# Side-chain edits in a minibinder against a DUF4265 domain-containing protein

The target was a bacterial DUF4265 domain-containing protein, possibly a single domain of a longer chain.

Target sequence: MNQVSLVFPLDVDDDWPPVGVESIPFELQDGNYRALVSPLFVMDLSVGDVISADLNADGSVRTWRHVQRSDHSTVWLLRLDPSNQIDEALARLRALGCNTVSLPQTGCHSVDVPSSVSIRDVDDVLSVLDENAAGVAFPAMRHEEV

Its site combined nonpolar strand residues (Trp76, Leu78 and Gly135 to Ala137) with loops bearing Trp16, Met43, Phe138 and Met141. It was also rich in acidic side chains, including Asp11, Asp13, Asp14, Asp123 and Glu131.

Starting design, an 83-residue minibinder: SKVNKAFNPYRPKRFGKKFLVRIRRLPGQKLFRVTIYRNLNAEDEDLGEEDDEELLEEIIEAAEEFLEEYFPDYDYEIEVVEQ

A model of the two together, with the target as the first chain:
Amino acid sequence: MNQVSLVFPLDVDDDWPPVGVESIPFELQDGNYRALVSPLFVMDLSVGDVISADLNADGSVRTWRHVQRSDHSTVWLLRLDPSNQIDEALARLRALGCNTVSLPQTGCHSVDVPSSVSIRDVDDVLSVLDENAAGVAFPAMRHEEV
Amino acid sequence: SKVNKAFNPYRPKRFGKKFLVRIRRLPGQKLFRVTIYRNLNAEDEDLGEEDDEELLEEIIEAAEEFLEEYFPDYDYEIEVVEQ
């Protein structure tokens, strides 16, 4: 497997996102890049997406576009208070077959939802989250059934 | 003035002191709901003398462009809620 990390500059506005760049591992695929993990801060990018990218002089991504969108969806979770609700939700999502990435210092988590995992089952897990304890977002929705 | 099109999907996005925008996905259907909270009593230093209704229209347009760019297979509803 030929892996490379691409560095995505982020557009920080009003202290969000809490970091200026995100490094995401990709597999090289015939001059393109296949995403290996769910992003924490990059919109419309899911595991298995194939992208092309133009790089800045410093090697970070200047622009990118989809060559092929995968059938994986992505969910984002943000801790808003010091409860264990997100940790419990992540465990349930992993039990359903999702993969998770965490940046604990920021309270940010991303969830890869493979096509074999029902969005309805994911929504059932998310439904128990207290809105004051967890922010929930959907940066890439690829499932045809909801 | 230009409306920043970078919506933060975790948190509501503020436009001065008068507007707060929240975008939510409704489970069970391919639908987003955009709620624009309008604070009628706020004094917004960033607007100067700009018409609040003109800014509201710009916010709606930005939300529509965001959803149409990232979620072309989804419908959306936009509501304005006054405080």

The binder met this site with its N-terminal loop, its first two strands, the loop after the second strand, and a helix with its following loop. All structures and binding effects described here were computed, and none was measured.

## F66V

F66V left predicted binding about unchanged from the starting design. Phe66, in the binder's helix, had rested against target Met43, whereas the shorter valine made no lasting contact. Elsewhere, binder Tyr10 gained a hydrogen bond to the backbone of target Leu40. Either this offset the loss or the ring had contributed little. The edit was not kept.

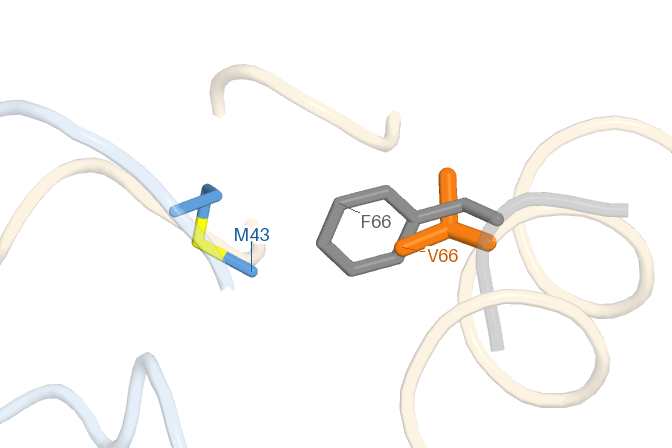
F66V beside target Met43, with the old side chain in gray, the new one in orange and the target in blue. These views use one predicted model apiece and draw its polar contacts as dashes; some don't hold up in repeat predictions, and the text doesn't count them.

## R25L

With R25L, predicted binding was greatly reduced. Arg25, on the binder's second strand, had formed a salt bridge with target Asp123 while lying against target Phe138 and Met141. Leucine offers nonpolar surface but lacks arginine's charge and reach, which may be why the mutant could not be placed reliably on the target.

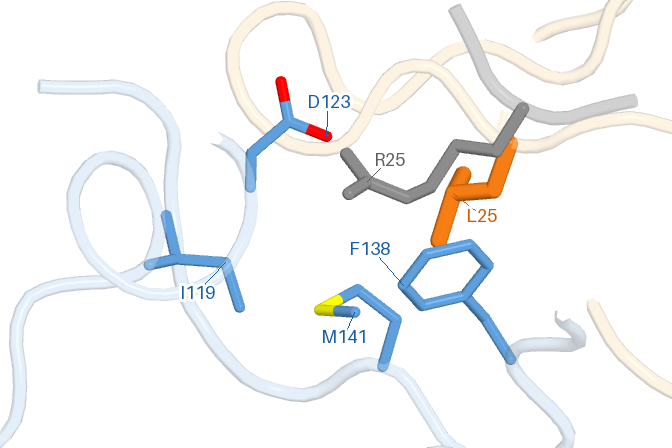
R25L with target Ile119, Asp123, Phe138 and Met141.

## N4R

N4R made no appreciable difference to predicted binding. Asn4, in the binder's N-terminal loop, had hydrogen-bonded to target Asp13. Arginine could in principle pair with that carboxylate, but it found no steady partner. The original bond appeared dispensable, and the starting design stayed in place.

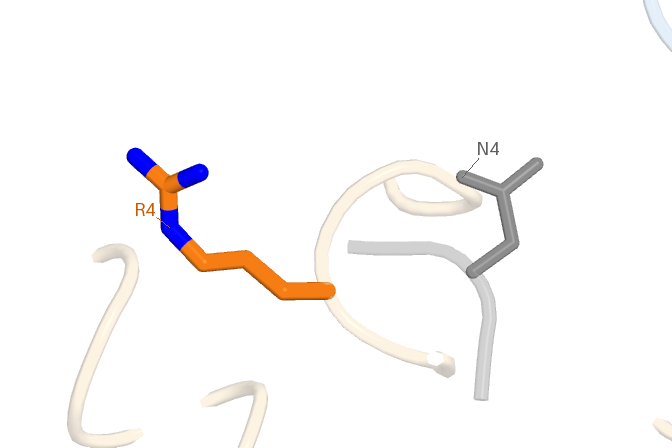
N4R, with the old binder laid onto the new pose and no target residue close enough to draw.

## R25A

R25A sharply reduced predicted binding. Cutting this strand side chain back to a methyl group removed both the charge that had paired with target Asp123 and the long stem available to target Phe138 and Met141. No dependable bound arrangement emerged. Since a small residue fared poorly too, crowding alone seemed unlikely to explain the leucine result.

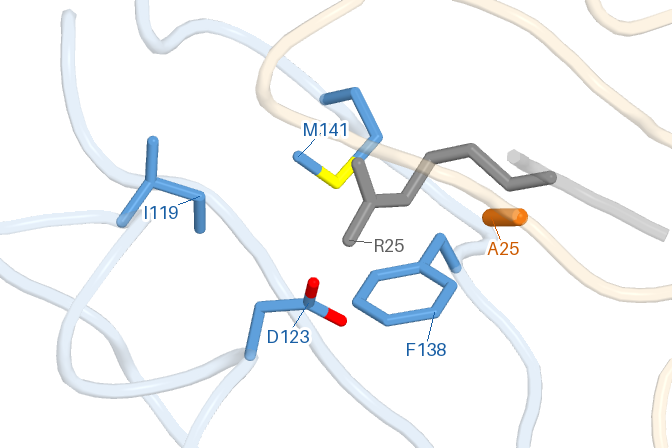
R25A amid target Ile119, Asp123, Phe138 and Met141.

## R25F

For R25F, predicted binding fell far below that of the starting design. An aromatic ring might suit target Phe138 and Met141, but it cannot replace a salt bridge to target Asp123, and the mutant's position on the target was uncertain. Nonpolar bulk apparently did not suffice here.

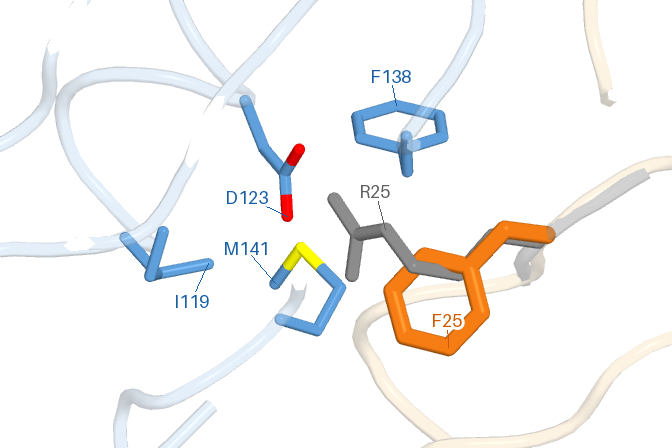
R25F laid onto the earlier design's pose, with target Ile119, Asp123, Phe138 and Met141.

## K30G

K30G caused a large reduction in predicted binding. Lys30, in the loop after the binder's second strand, had hydrogen-bonded to the backbone of target Glu144 and leaned on that residue and target Val146. The glycine mutant gave no trustworthy complex. Loss of the side chain, greater loop flexibility or both could have been responsible.

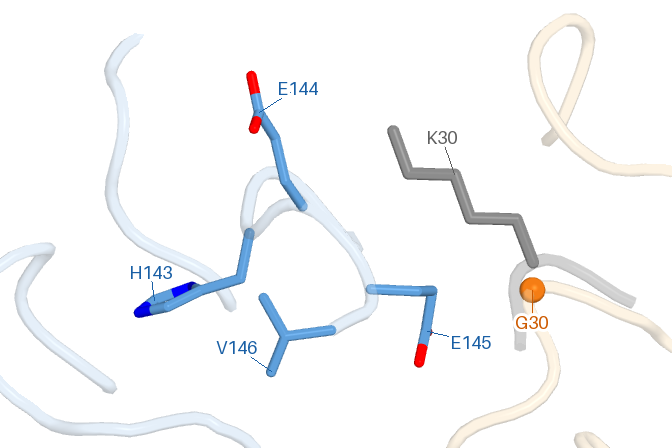
K30G near target His143, Glu144, Glu145 and Val146.

## F71Y

F71Y improved predicted binding, and the mutant became the best design so far. Phe71, in the loop after the binder's helix, had only grazed target Met43, Phe138 and Met141. Tyrosine settled against target Phe138 and hydrogen-bonded to its backbone. The added hydroxyl probably anchored a loosely held ring by giving it a polar partner beside the nonpolar patch.

The gain came even though binder Lys30 lost its hydrogen bond to the backbone of target Glu144, suggesting that this bond was not essential. F71Y was carried forward.

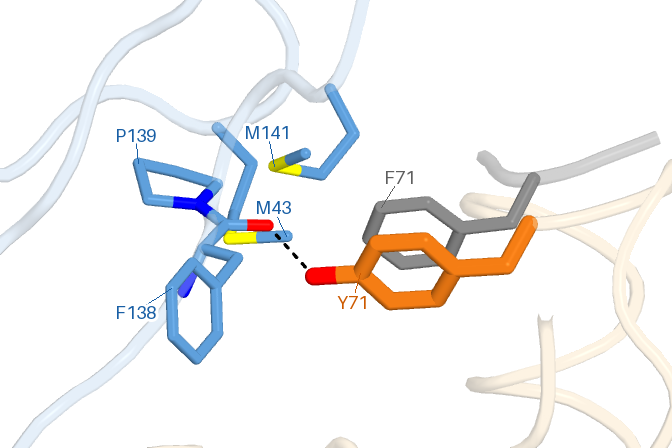
F71Y with target Met43, Phe138, Pro139 and Met141.

## P27A

P27A greatly reduced predicted binding relative to the F71Y design. Pro27, in the loop after the binder's second strand, had sat against target Asp123, the partner of binder Arg25. With alanine, the binder had no well-defined placement. Proline's ring may have provided both a compact contact and a backbone restraint that positioned the nearby salt bridge.

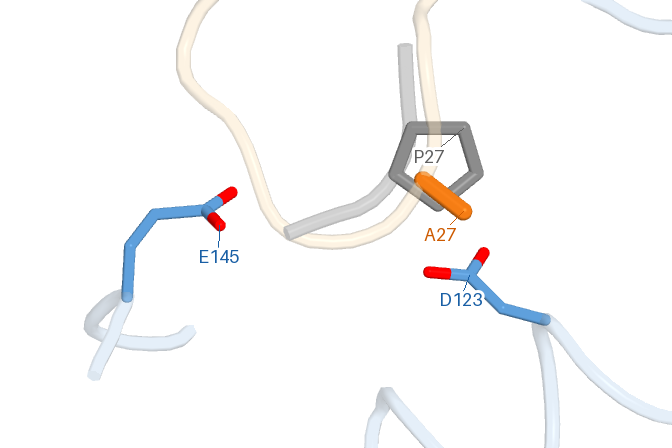
P27A beside target Asp123 and Glu145.

## R24P

After R24P, predicted binding was much reduced. Arg24, on the binder's second strand, had made a salt bridge with target Glu131, and the mutant could not be positioned with any certainty. Proline removes the charge, but it also lacks the backbone NH used in strand pairing. Distortion next to binder Arg25 was therefore as plausible a cause as the missing salt bridge.

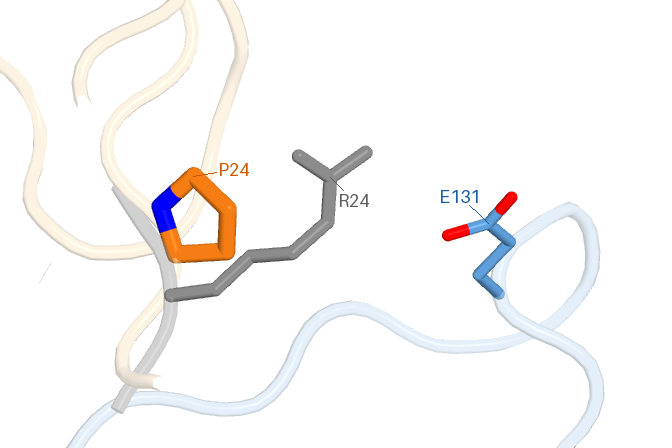
R24P beside target Glu131.

## R25K

R25K reduced predicted binding by a wide margin. In the best design so far, binder Arg25 formed salt bridges with target Asp123 and Glu145 and lay against target Phe138. Lysine preserved the positive charge, yet yielded no reliable complex. Together with the leucine, alanine and phenylalanine mutants, this pointed to a need for arginine's longer reach and flat guanidinium group, which can donate hydrogen bonds in several directions.

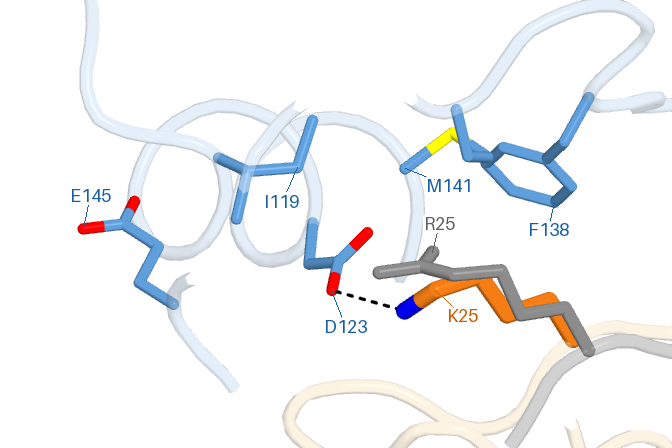
R25K with target Ile119, Asp123, Phe138, Met141 and Glu145.

## Y71V

Y71V brought a steep reduction in predicted binding. Valine has neither the ring that binder Tyr71 had laid against target Phe138 nor a hydroxyl to reach that residue's backbone, and the bound arrangement became uncertain. The order of tyrosine, then phenylalanine, then valine suggested that ring and hydroxyl each mattered in this loop. Tyr71 was retained.

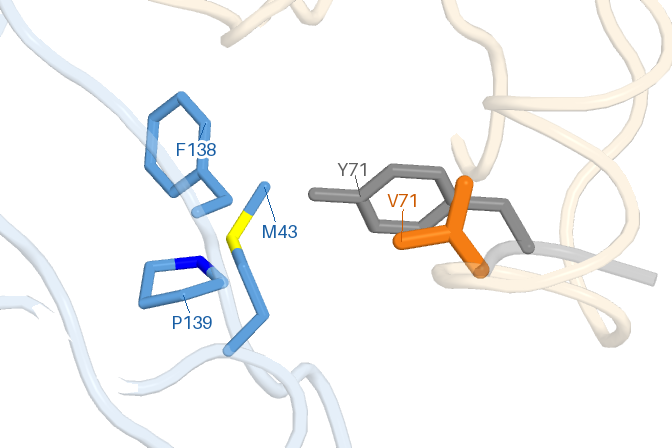
Y71V near target Met43, Phe138 and Pro139.

## L20R

With L20R, predicted binding was essentially unchanged, and the edit was not adopted. Neither leucine nor arginine at this position on the binder's second strand engaged the target consistently. Extra positive charge seemed to offer little without a carboxylate in reach, even against an acidic target.

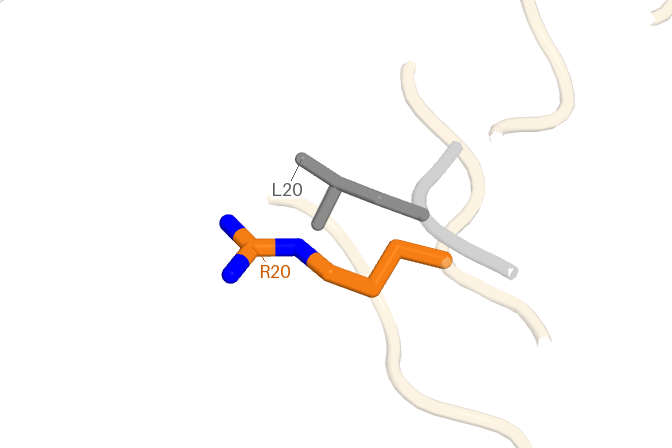
L20R, with no target residue near enough to be drawn.

## Y10P

Y10P improved predicted binding over the F71Y design. Tyr10, in the binder's N-terminal loop, had contacted target Trp16, Trp76, Leu78, Gly135, Val136 and Ala137. Proline kept all of these except Trp16 and added no partner, so the contacts alone did not explain the gain. Its compact nonpolar ring may have suited the strand surface while holding the loop in its bound shape. The design carrying Y10P+F71Y became the best design so far.

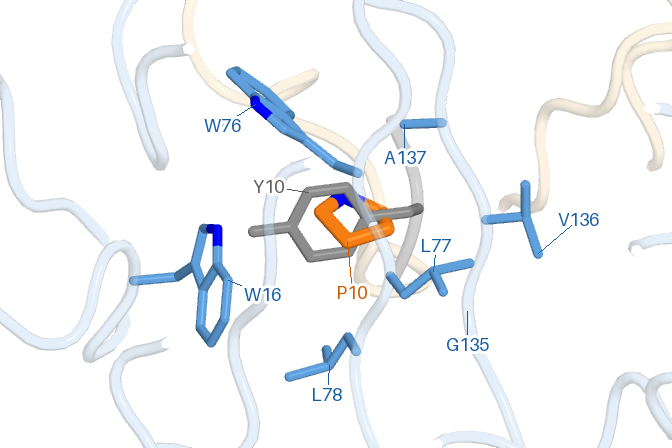
Y10P with target Trp16, Trp76, Leu77, Leu78 and Gly135 to Ala137.

## Q29I

Q29I strongly reduced predicted binding compared with Y10P+F71Y. Gln29, in the loop after the binder's second strand, had no persistent target contact, and isoleucine merely brushed target Val146. Farther away, hydrogen bonds disappeared between binder Arg11 and the backbone of target Asp14, and between binder Arg22 and target Asn132. The effect was probably indirect, perhaps because a beta-branched side chain altered the loop and with it the binder's seating.

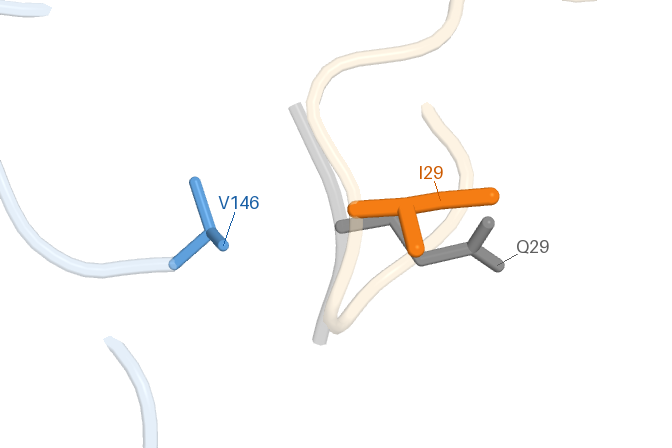
Q29I beside target Val146.

## P27Y

For P27Y, predicted binding was greatly reduced. Tyrosine still lay against target Asp123, as proline had, but the binder shifted on the target. Binder Arg22 lost its hydrogen bond to target Asn132, and binder Arg25 came away from target Met141. As both alanine and tyrosine fared poorly, proline's shape and backbone geometry likely mattered more than simply touching the aspartate.

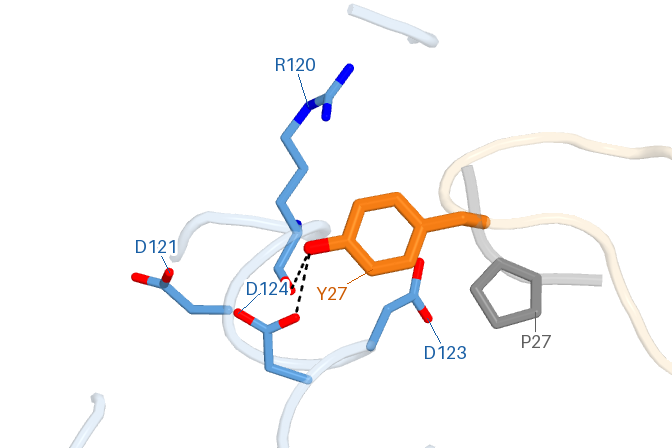
P27Y with target Arg120, Asp121, Asp123 and Asp124.

## G28L

G28L led to a large reduction in predicted binding. Binder Gly28 had made only glancing contact with target Val146, and leucine made similarly faint contact with target Arg120, while binder Arg25 lost its contact with target Met141. Glycine permits turns that other residues adopt poorly, so leucine may have reshaped the loop and disturbed the arginine.

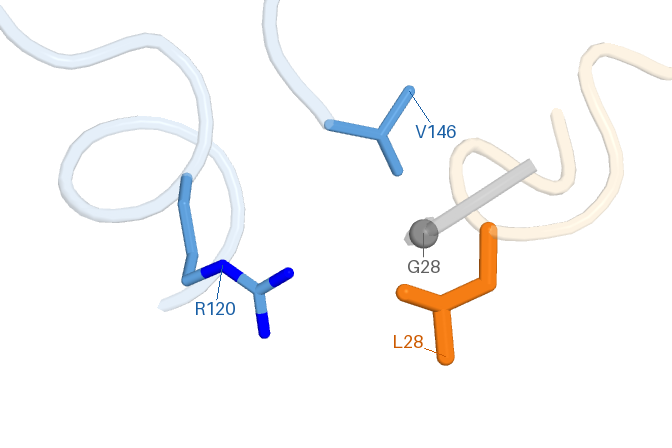
G28L with target Arg120 and Val146.

## K5E

K5E left predicted binding roughly unchanged. Lys5, in the binder's N-terminal loop, had rested on target Asp11 and formed a salt bridge with it, whereas glutamate held no stable contact. Tolerance of a charge reversal suggested that this pairing near the chain end contributed little. The best design so far kept its lysine.

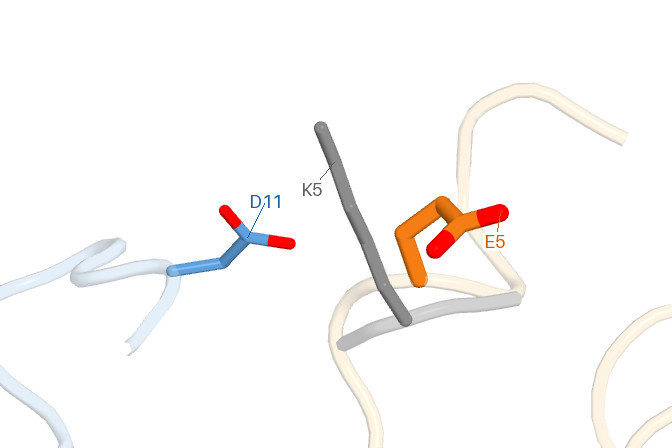
K5E beside target Asp11.

## R11I

R11I sharply reduced predicted binding. Arg11, in the binder's N-terminal loop, had formed a salt bridge with target Asp14, hydrogen-bonded to its backbone, and lain along target Trp16 and Leu78. Isoleucine retained only the Leu78 contact.

The neighbours rearranged too: binder Asn8 left target Trp16, and binder Pro9 exchanged target Ala137 for Trp16. Binder Arg22 also lost its hydrogen bond to target Asn132. Arginine had probably kept the loop aligned by serving acidic and nonpolar partners at once, and the edit was not kept.

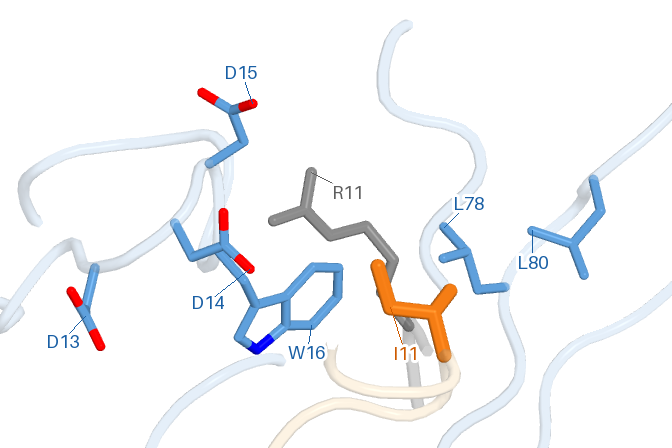
R11I with target Asp13, Asp14, Asp15, Trp16, Leu78 and Leu80.

## Y10P+F71Y

The best design overall carried Y10P+F71Y. Its predicted binding was greatly improved over the start, and its interface was modelled with confidence.

Final sequence: SKVNKAFNPPRPKRFGKKFLVRIRRLPGQKLFRVTIYRNLNAEDEDLGEEDDEELLEEIIEAAEEFLEEYYPDYDYEIEVVEQ

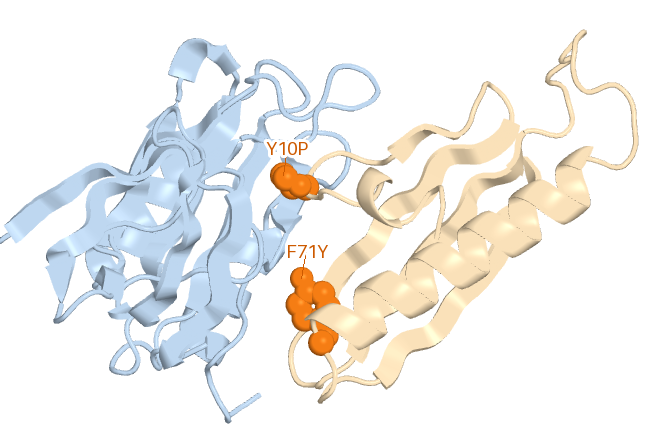
The whole final complex, with the target in pale blue, the binder in pale orange and the side chains changed by Y10P+F71Y as orange spheres.

## What this target wants from a binder

The predictions favored arginine where the target presented a carboxylate beside nonpolar surface. Binder Arg25 served target Asp123, Phe138 and Met141, and even lysine could not replace it. Binder Arg11 played a similar part at target Asp14, Trp16 and Leu78. They also favored a compact, rigid proline at binder position 10, over target Trp76, Leu78 and Gly135 to Ala137, and a tyrosine at binder position 71, able to meet target Phe138 and bond to its backbone.

Edits likely to disturb the binder's second strand and following loop were the ones to avoid: proline at 24, replacement of Pro27, bulk at Gly28, isoleucine at 29 and glycine at 30. Some of these positions had little direct contact, so sparse contact did not mean freedom to edit. By contrast, binder positions 4, 5, 20 and 66 each tolerated the one substitution tried, and adding positive charge without a well-placed partner brought no predicted benefit.